Side-chain swaps in a nanobody against alkylmercury lyase

Our target is alkylmercury lyase, with this sequence: MSFELRTTPGCPNSSPALELFHAALRAEGLDPGLVTVLELTSEAEAAALQFHGSPSFISDGRDLFPSAAGTGLSCRVYPTGSGLSGLPSLESLRTGVRGPGAAA

Our starting nanobody, numbered sequentially along its chain, is: EVQLVESGGGLVQPGGSLTLSCAASGSVSSILAMAWYRQAPGKKRELVAGITRTGSVYYMDSVKGRFTISRDNAKNSVYLQMNSLRAEDTAVYYCAAFARLGRIREYWGQGTLVTVSS

This is the structural model for those sequences.
Amino acid sequence: MSFELRTTPGCPNSSPALELFHAALRAEGLDPGLVTVLELTSEAEAAALQFHGSPSFISDGRDLFPSAAGTGLSCRVYPTGSGLSGLPSLESLRTGVRGPGAAA
Amino acid sequence: EVQLVESGGGLVQPGGSLTLSCAASGSVSSILAMAWYRQAPGKKRELVAGITRTGSVYYMDSVKGRFTISRDNAKNSVYLQMNSLRAEDTAVYYCAAFARLGRIREYWGQGTLVTVSS
Repeated sequence: MSFELRTTPGCPNSSPALELFHAALRAEGLDPGLVTVLELTSEAEAAALQFHGSPSFISDGRDLFPSAAGTGLSCRVYPTGSGLSGLPSLESLRTGVRGPGAAA
Repeated sequence: EVQLVESGGGLVQPGGSLTLSCAASGSVSSILAMAWYRQAPGKKRELVAGITRTGSVYYMDSVKGRFTISRDNAKNSVYLQMNSLRAEDTAVYYCAAFARLGRIREYWGQGTLVTVSS
């Protein structure tokens, strides 16, 4: 099980996103050290890796929040209960890191 | 370090087929994705097809159903099968590899010309 935070240089949400990823992992009883950060710097990288904007939360190579938007180095928005945000809600991220088949 | 060796370009008639090959060597375990890009004269380079380490594939809209990207893990190679070729597919095709060696590193082939004559 591996987690990646994919970002762009200078993204203002990079640090808050990492903190959120760590919080979600801790809340689910997982080691925050499982997160690595991967910085994308070109449109070619974004296209090849199917990166839909910064930040993106990746589990085992798959985006936890699948998107129909185009790829690119732009800022990403997430729908939350209080509207659009540059970060997902903690609960939605916890659900994502829990993964399918987490039922006892 | 990753090295890419590509082949398979050439001249083909409209409606014809061609297979491009790209073999990777060096730090191949660090490769996150491999892809084919193309650049026609006076145009920006564009992603044609890509395949990730986990097997996810991507195609640009204009080639869906005509082109197939595949991977041979034993040879660390990717292939682009191009069918039903059209004049607008004429371009220099580049193999690329995106590897995690600390940060993401981009490695590019020399390019191979595909000409679809009509």

Every structure and outcome here is computed rather than measured, with each effect drawn from comparing predicted interfaces.

Trial 1. We begin with F to Y at position 98, in the binder's CDR3, where the phenylalanine rests against A44, E45 and A48 of a target helix. The predicted consequence is weaker binding, so the starting design remains our best so far, the incumbent. The variant has no reliable pose, but one guess is that the added hydroxyl is hard to accommodate against this helix.

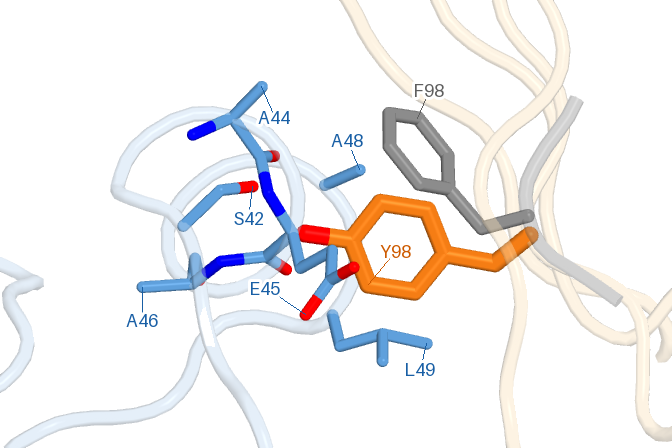
F to Y at position 98, overlaid on the earlier pose, with the old side chain gray, the new one orange and target residues, including A44, E45 and A48, blue. In every panel, a dashed line is a polar contact in that particular model; the text counts only contacts that most of the models share.

Trial 2. Next is F to N at position 98, replacing the same ring on the same helix. If this swap goes in, binding is expected to weaken. The model cannot place the variant with confidence. A small polar amide probably cannot cover the target's two alanines as the ring does.

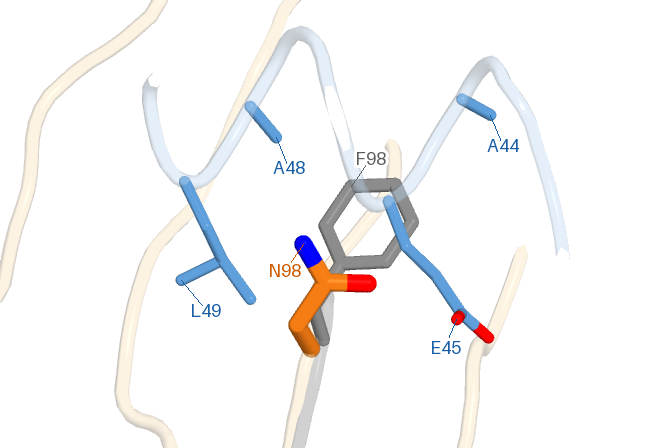
F to N at position 98, overlaid on the earlier pose, with target A44, E45, A48 and L49.

Trial 3. Now take R to S at position 103, a CDR3 residue that only grazes target T41. This swap is predicted to disfavor binding. No dependable pose emerges, and so faint an original contact does not explain the loss.

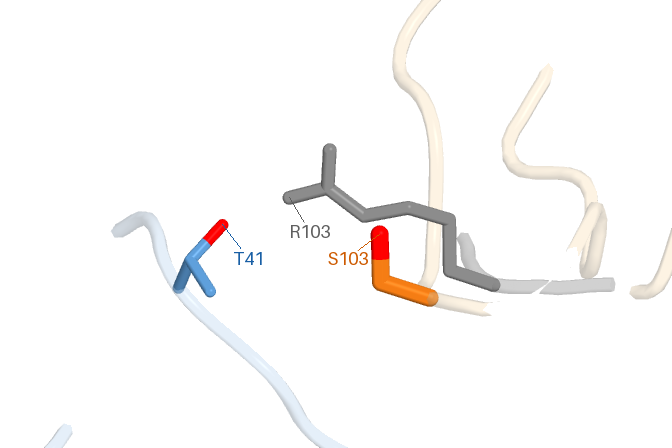
R to S at position 103, beside target T41.

Trial 4. In CDR1 we try A to K at position 35, where the alanine just reaches target A48. Built from the incumbent, this variant is the weaker binder in the prediction. Its placement is uncertain, though a long, charged side chain may simply find no room here.

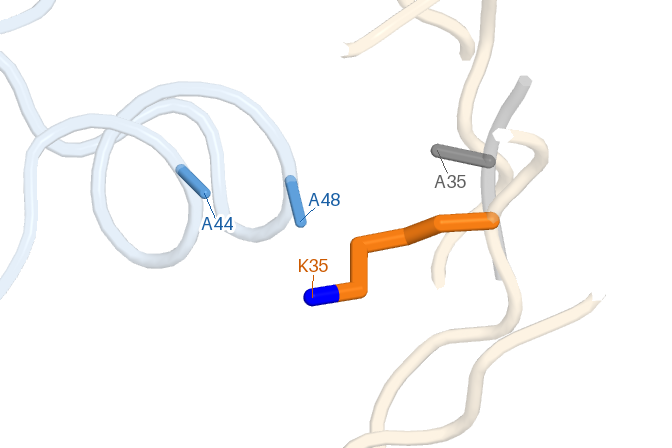
A to K at position 35, with target A44 and A48.

Trial 5. Consider E to Y at position 106, in CDR3. The glutamate hydrogen-bonds to target S42 and lies against target E45, despite their shared negative charge. The computed result is weakened binding. With no trustworthy pose, we can only infer that the hydrogen bond matters more than relief from the repulsion.

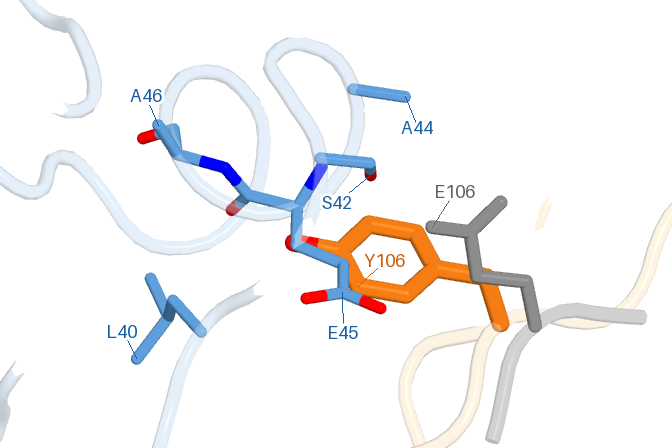
E to Y at position 106, overlaid on the earlier pose, near target S42 and E45.

Trial 6. Also in CDR3 is I to F at position 104. The isoleucine touches L38 and L40 on a target strand and E45 on the helix. With phenylalanine there, binding is predicted to weaken. The new contacts are unresolved, but the ring keeps the site hydrophobic, so its bulk or shape is the likelier problem.

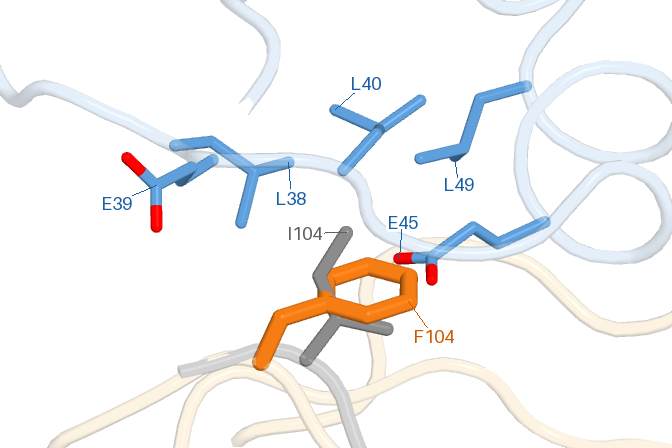
I to F at position 104, near target L38, L40, E45 and L49.

Trial 7. We return to the ring covering target A44, E45 and A48, with F to R at position 98. In the model, this swap works against binding. You might picture a salt bridge to target E45, but no convincing pose supports one. Putting a charge over two alanines plausibly costs more than it returns.

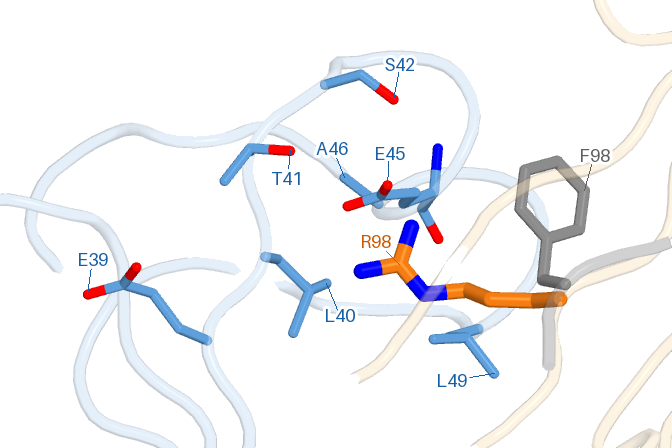
F to R at position 98, overlaid on the earlier pose, near target L40, S42, E45 and L49.

Trial 8. In CDR1, L to G at position 32 removes a side chain that leans on target L49. Set against the incumbent, still our starting design, the variant is the weaker predicted binder. It has no well-defined pose. Losing the contact between leucines could be responsible, as could the extra flexibility glycine gives a loop.

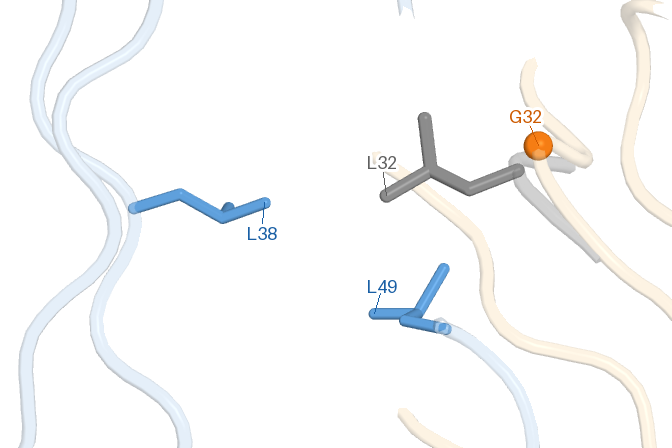
L to G at position 32, overlaid on the earlier pose, with target L38 and L49.

Trial 9. Now comes I to L at position 104, where the isoleucine meets target L38, L40 and E45. The predicted consequence is much stronger binding, and this variant becomes the incumbent. Leucine keeps those partners and adds target L49. It is the same size as isoleucine but branches one carbon farther from the backbone, which seems to fit the hydrophobic surface between strand and helix better.

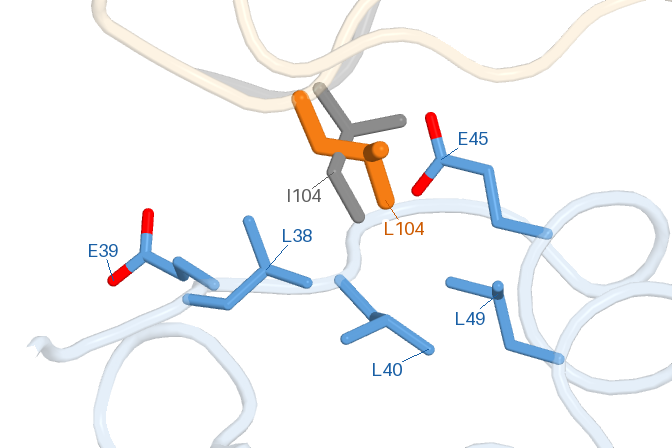
I to L at position 104, near target L38, L40, E45 and L49.

Trial 10. We move to CDR2 for T to I at position 54, where the threonine brushes D60 and G61 in a target loop. If this swap is introduced, binding is expected to improve, and we carry it forward. Isoleucine settles against target G61 and R62. Its larger nonpolar surface probably helps, since glycine leaves the backbone accessible and arginine has a hydrocarbon stem.

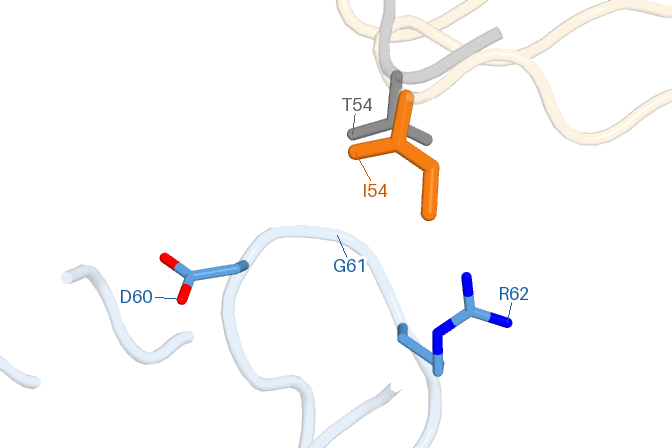
T to I at position 54, with target D60, G61 and R62.

Trial 11. E to K at position 106 reverses the charge of the residue that hydrogen-bonds to target S42 and sits beside target E45. This swap strongly disfavors binding in the prediction. The variant cannot be placed reliably. As with tyrosine, losing the bond to the serine may be the cause, and an opposite charge apparently does not compensate.

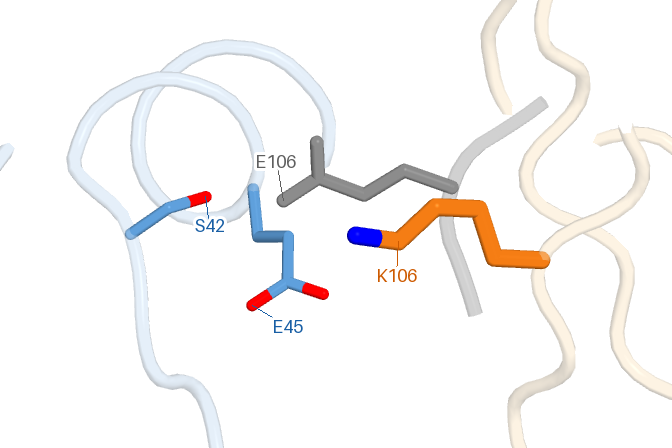
E to K at position 106, with target S42 and E45.

Trial 12. We repeat L to G at position 32 on the present incumbent, where the leucine only skims target E4, L38 and L49. This variant is modelled as much the weaker binder. Glycine makes no stable contact, and the pose shifts. Binder A33, L47 and S56 gain contacts with target L49, A48 and G61 respectively, while binder I54 loses target G61 and R62, and binder L104 loses target L38. The leucine at position 32 may therefore help hold the binder in register.

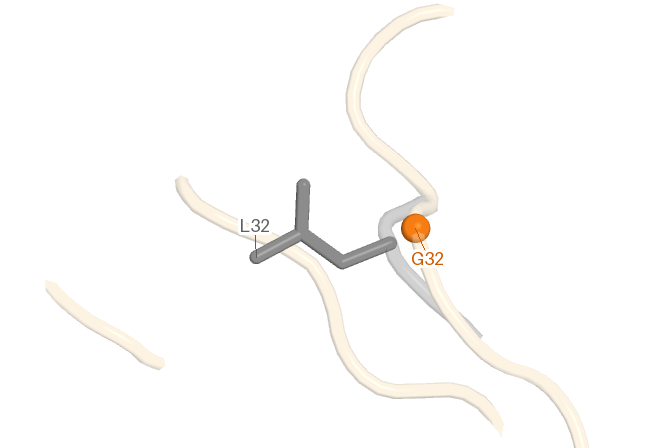
L to G at position 32, with the old binder overlaid on the new pose and no target residue near enough to draw.

Trial 13. In CDR2 we try Y to W at position 58, where the tyrosine lies against target Q50. The computed consequence is weaker binding. Tryptophan touches the same glutamine, so the contacts do not explain the difference, though a broader rigid ring may sit less comfortably by this polar loop residue.

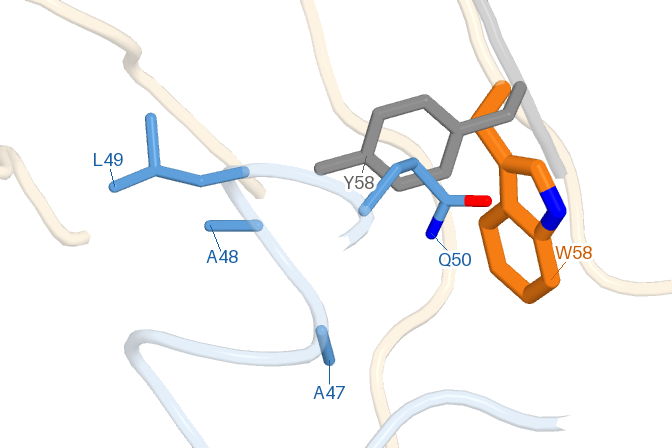
Y to W at position 58, with target A47, A48, L49 and Q50.

Trial 14. Y to K at position 58 replaces that same tyrosine beside target Q50. With lysine in place, binding is predicted to improve, giving us a new incumbent. Lysine still touches Q50, while binder S56 gains backbone and side-chain hydrogen bonds to that glutamine and binder L32 closes onto target L49. The benefit may be indirect, with a slender, flexible chain letting other residues settle.

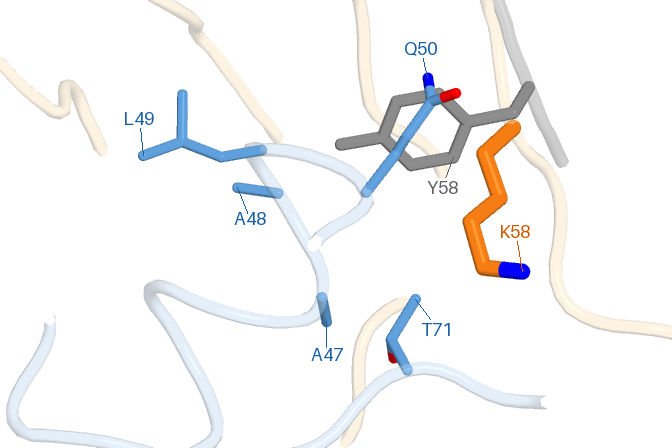
Y to K at position 58, near target A47, Q50 and T71.

Trial 15. Next is F to W at position 98, on the ring that spans target A44, E45 and A48. This swap is computed to disfavor binding heavily. Tryptophan keeps E45 and A48 but loses A44. Binder T52 gains target Q50, yet binder Y37 loses its packing and hydrogen bond with target A44, and binder L47 leaves target A47. The larger ring appears to lever the framework off the helix.

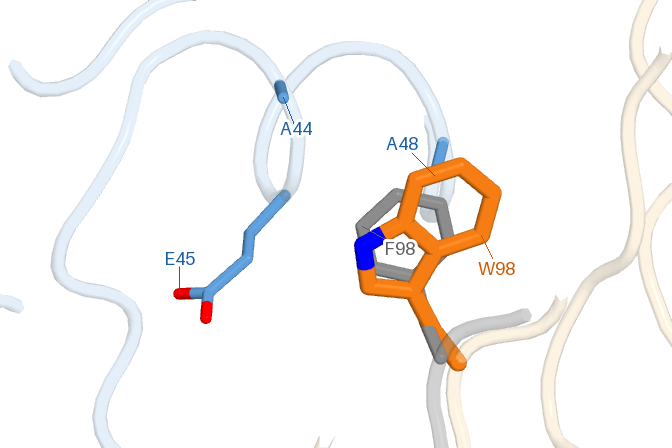
F to W at position 98, with target A44, E45 and A48.

Trial 16. Back in CDR2, T to L at position 52 changes a residue in glancing contact with target A48 and Q50. The variant is predicted to be neither stronger nor weaker than the incumbent, which stays. Leucine does lie against target L49 and Q50, so perhaps the added packing only offsets whatever the smaller, polar threonine provides.

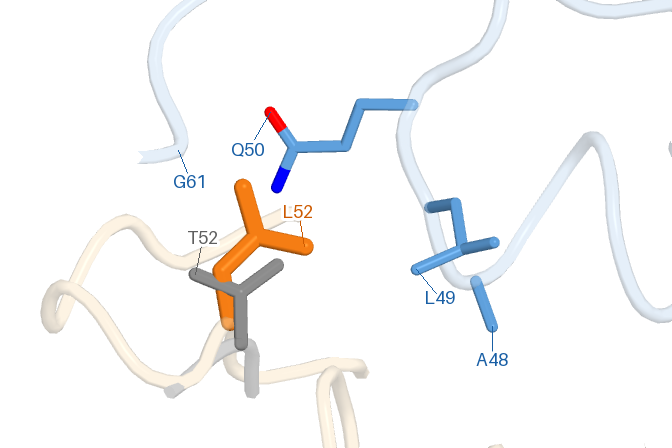
T to L at position 52, with target A48, L49, Q50 and G61.

Trial 17. In CDR1 we make A to W at position 33, where the binder's alanine meets target A48. The expected consequence is greatly weakened binding. There is no credible pose to inspect, but two touching alanines imply a close approach, probably too close to admit tryptophan.

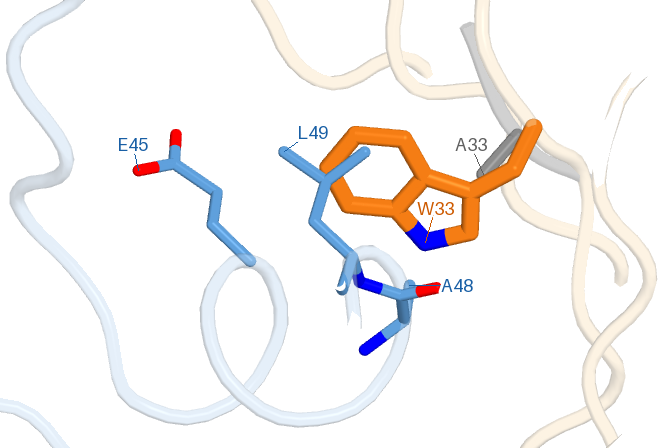
A to W at position 33, overlaid on the earlier pose, with target E45, A48 and L49.

Trial 18. Now take L to V at position 104, where the leucine contacts target L38, L40, E45 and L49. If valine goes in, predicted binding weakens. It keeps all those partners and even adds a hydrogen bond between its backbone and that of target E39, so the contacts alone do not explain the result. Shorter, and branched near the backbone like isoleucine, it may fill the space less well.

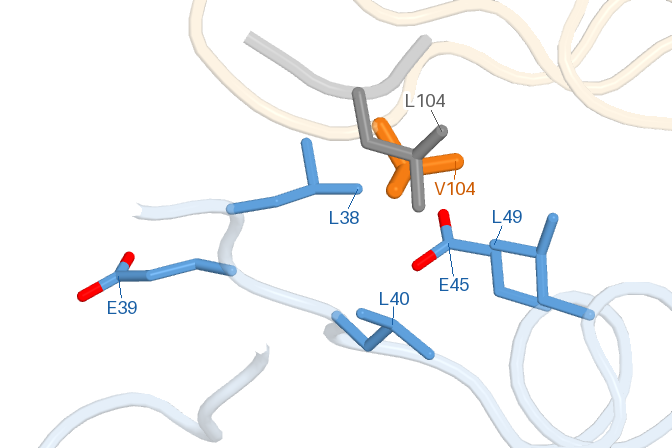
L to V at position 104, with target L38, E39, L40, E45 and L49.

Trial 19. I to E at position 54 puts an acid where the isoleucine rests on target G61 and R62. This swap has a roughly neutral influence on predicted binding, and the incumbent stands. Glutamate keeps G61 but shows neither packing nor a salt bridge with R62, and binder S56 loses its backbone hydrogen bond to target Q50. The contacts do not explain the tie, which suggests that this position need not be hydrophobic.

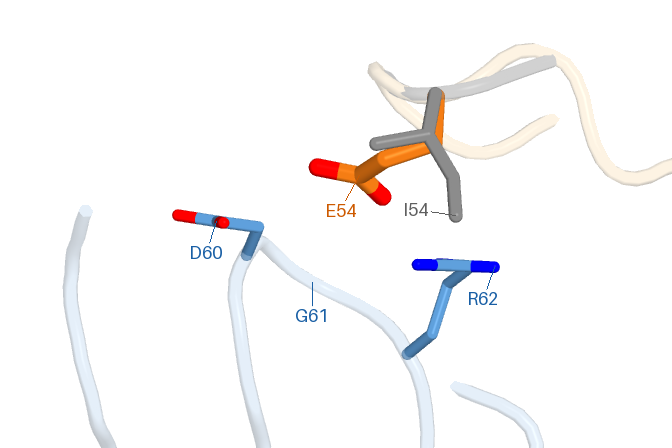
I to E at position 54, with target D60, G61 and R62.

The best design overall comes from trial 14 and carries I to L at position 104, T to I at position 54 and Y to K at position 58. It has a confidently modelled interface and is predicted to bind far better than the start.

Its sequence is: EVQLVESGGGLVQPGGSLTLSCAASGSVSSILAMAWYRQAPGKKRELVAGITRIGSVKYMDSVKGRFTISRDNAKNSVYLQMNSLRAEDTAVYYCAAFARLGRLREYWGQGTLVTVSS

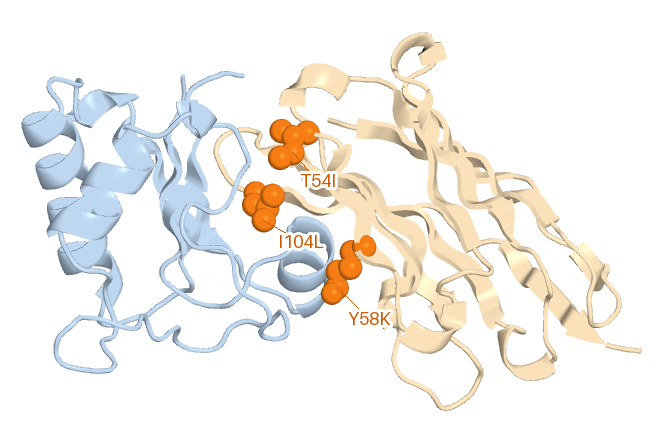
The whole final complex, with the target pale blue, the binder pale orange and the side chains that differ from the start as orange spheres.

So what does this target want? The predictions favor a close, largely nonpolar fit over its helix from A44 to L49 and the neighboring strand. On the binder, that means phenylalanine at 98, leucine at 104, small residues at 33 and 35, and leucine at 32 against target L49. The binder's framework residues Y37, L47 and W108 also line the helix, and its R100 forms a salt bridge with target E4 and a hydrogen bond with target T36, though no trial tests those positions.

At the target's loops, the predictions favor glutamate at binder position 106, bonded to target S42, and lysine over either ring tried at 58, with binder S56 bonded to target Q50. Binder positions 52 and 54 look more forgiving: threonine and leucine do about equally well at 52, while at 54 isoleucine improves on threonine and glutamate roughly matches isoleucine.

The swaps to avoid, by these predictions, are those that add bulk against the helix, put polar or charged groups at binder position 98, reshape the leucine at 104, or give up the glutamate at 106 because of a nearby like charge. Be wary, too, of trimming binder L32 or R103, since a side chain that hardly meets the target can still matter to predicted binding.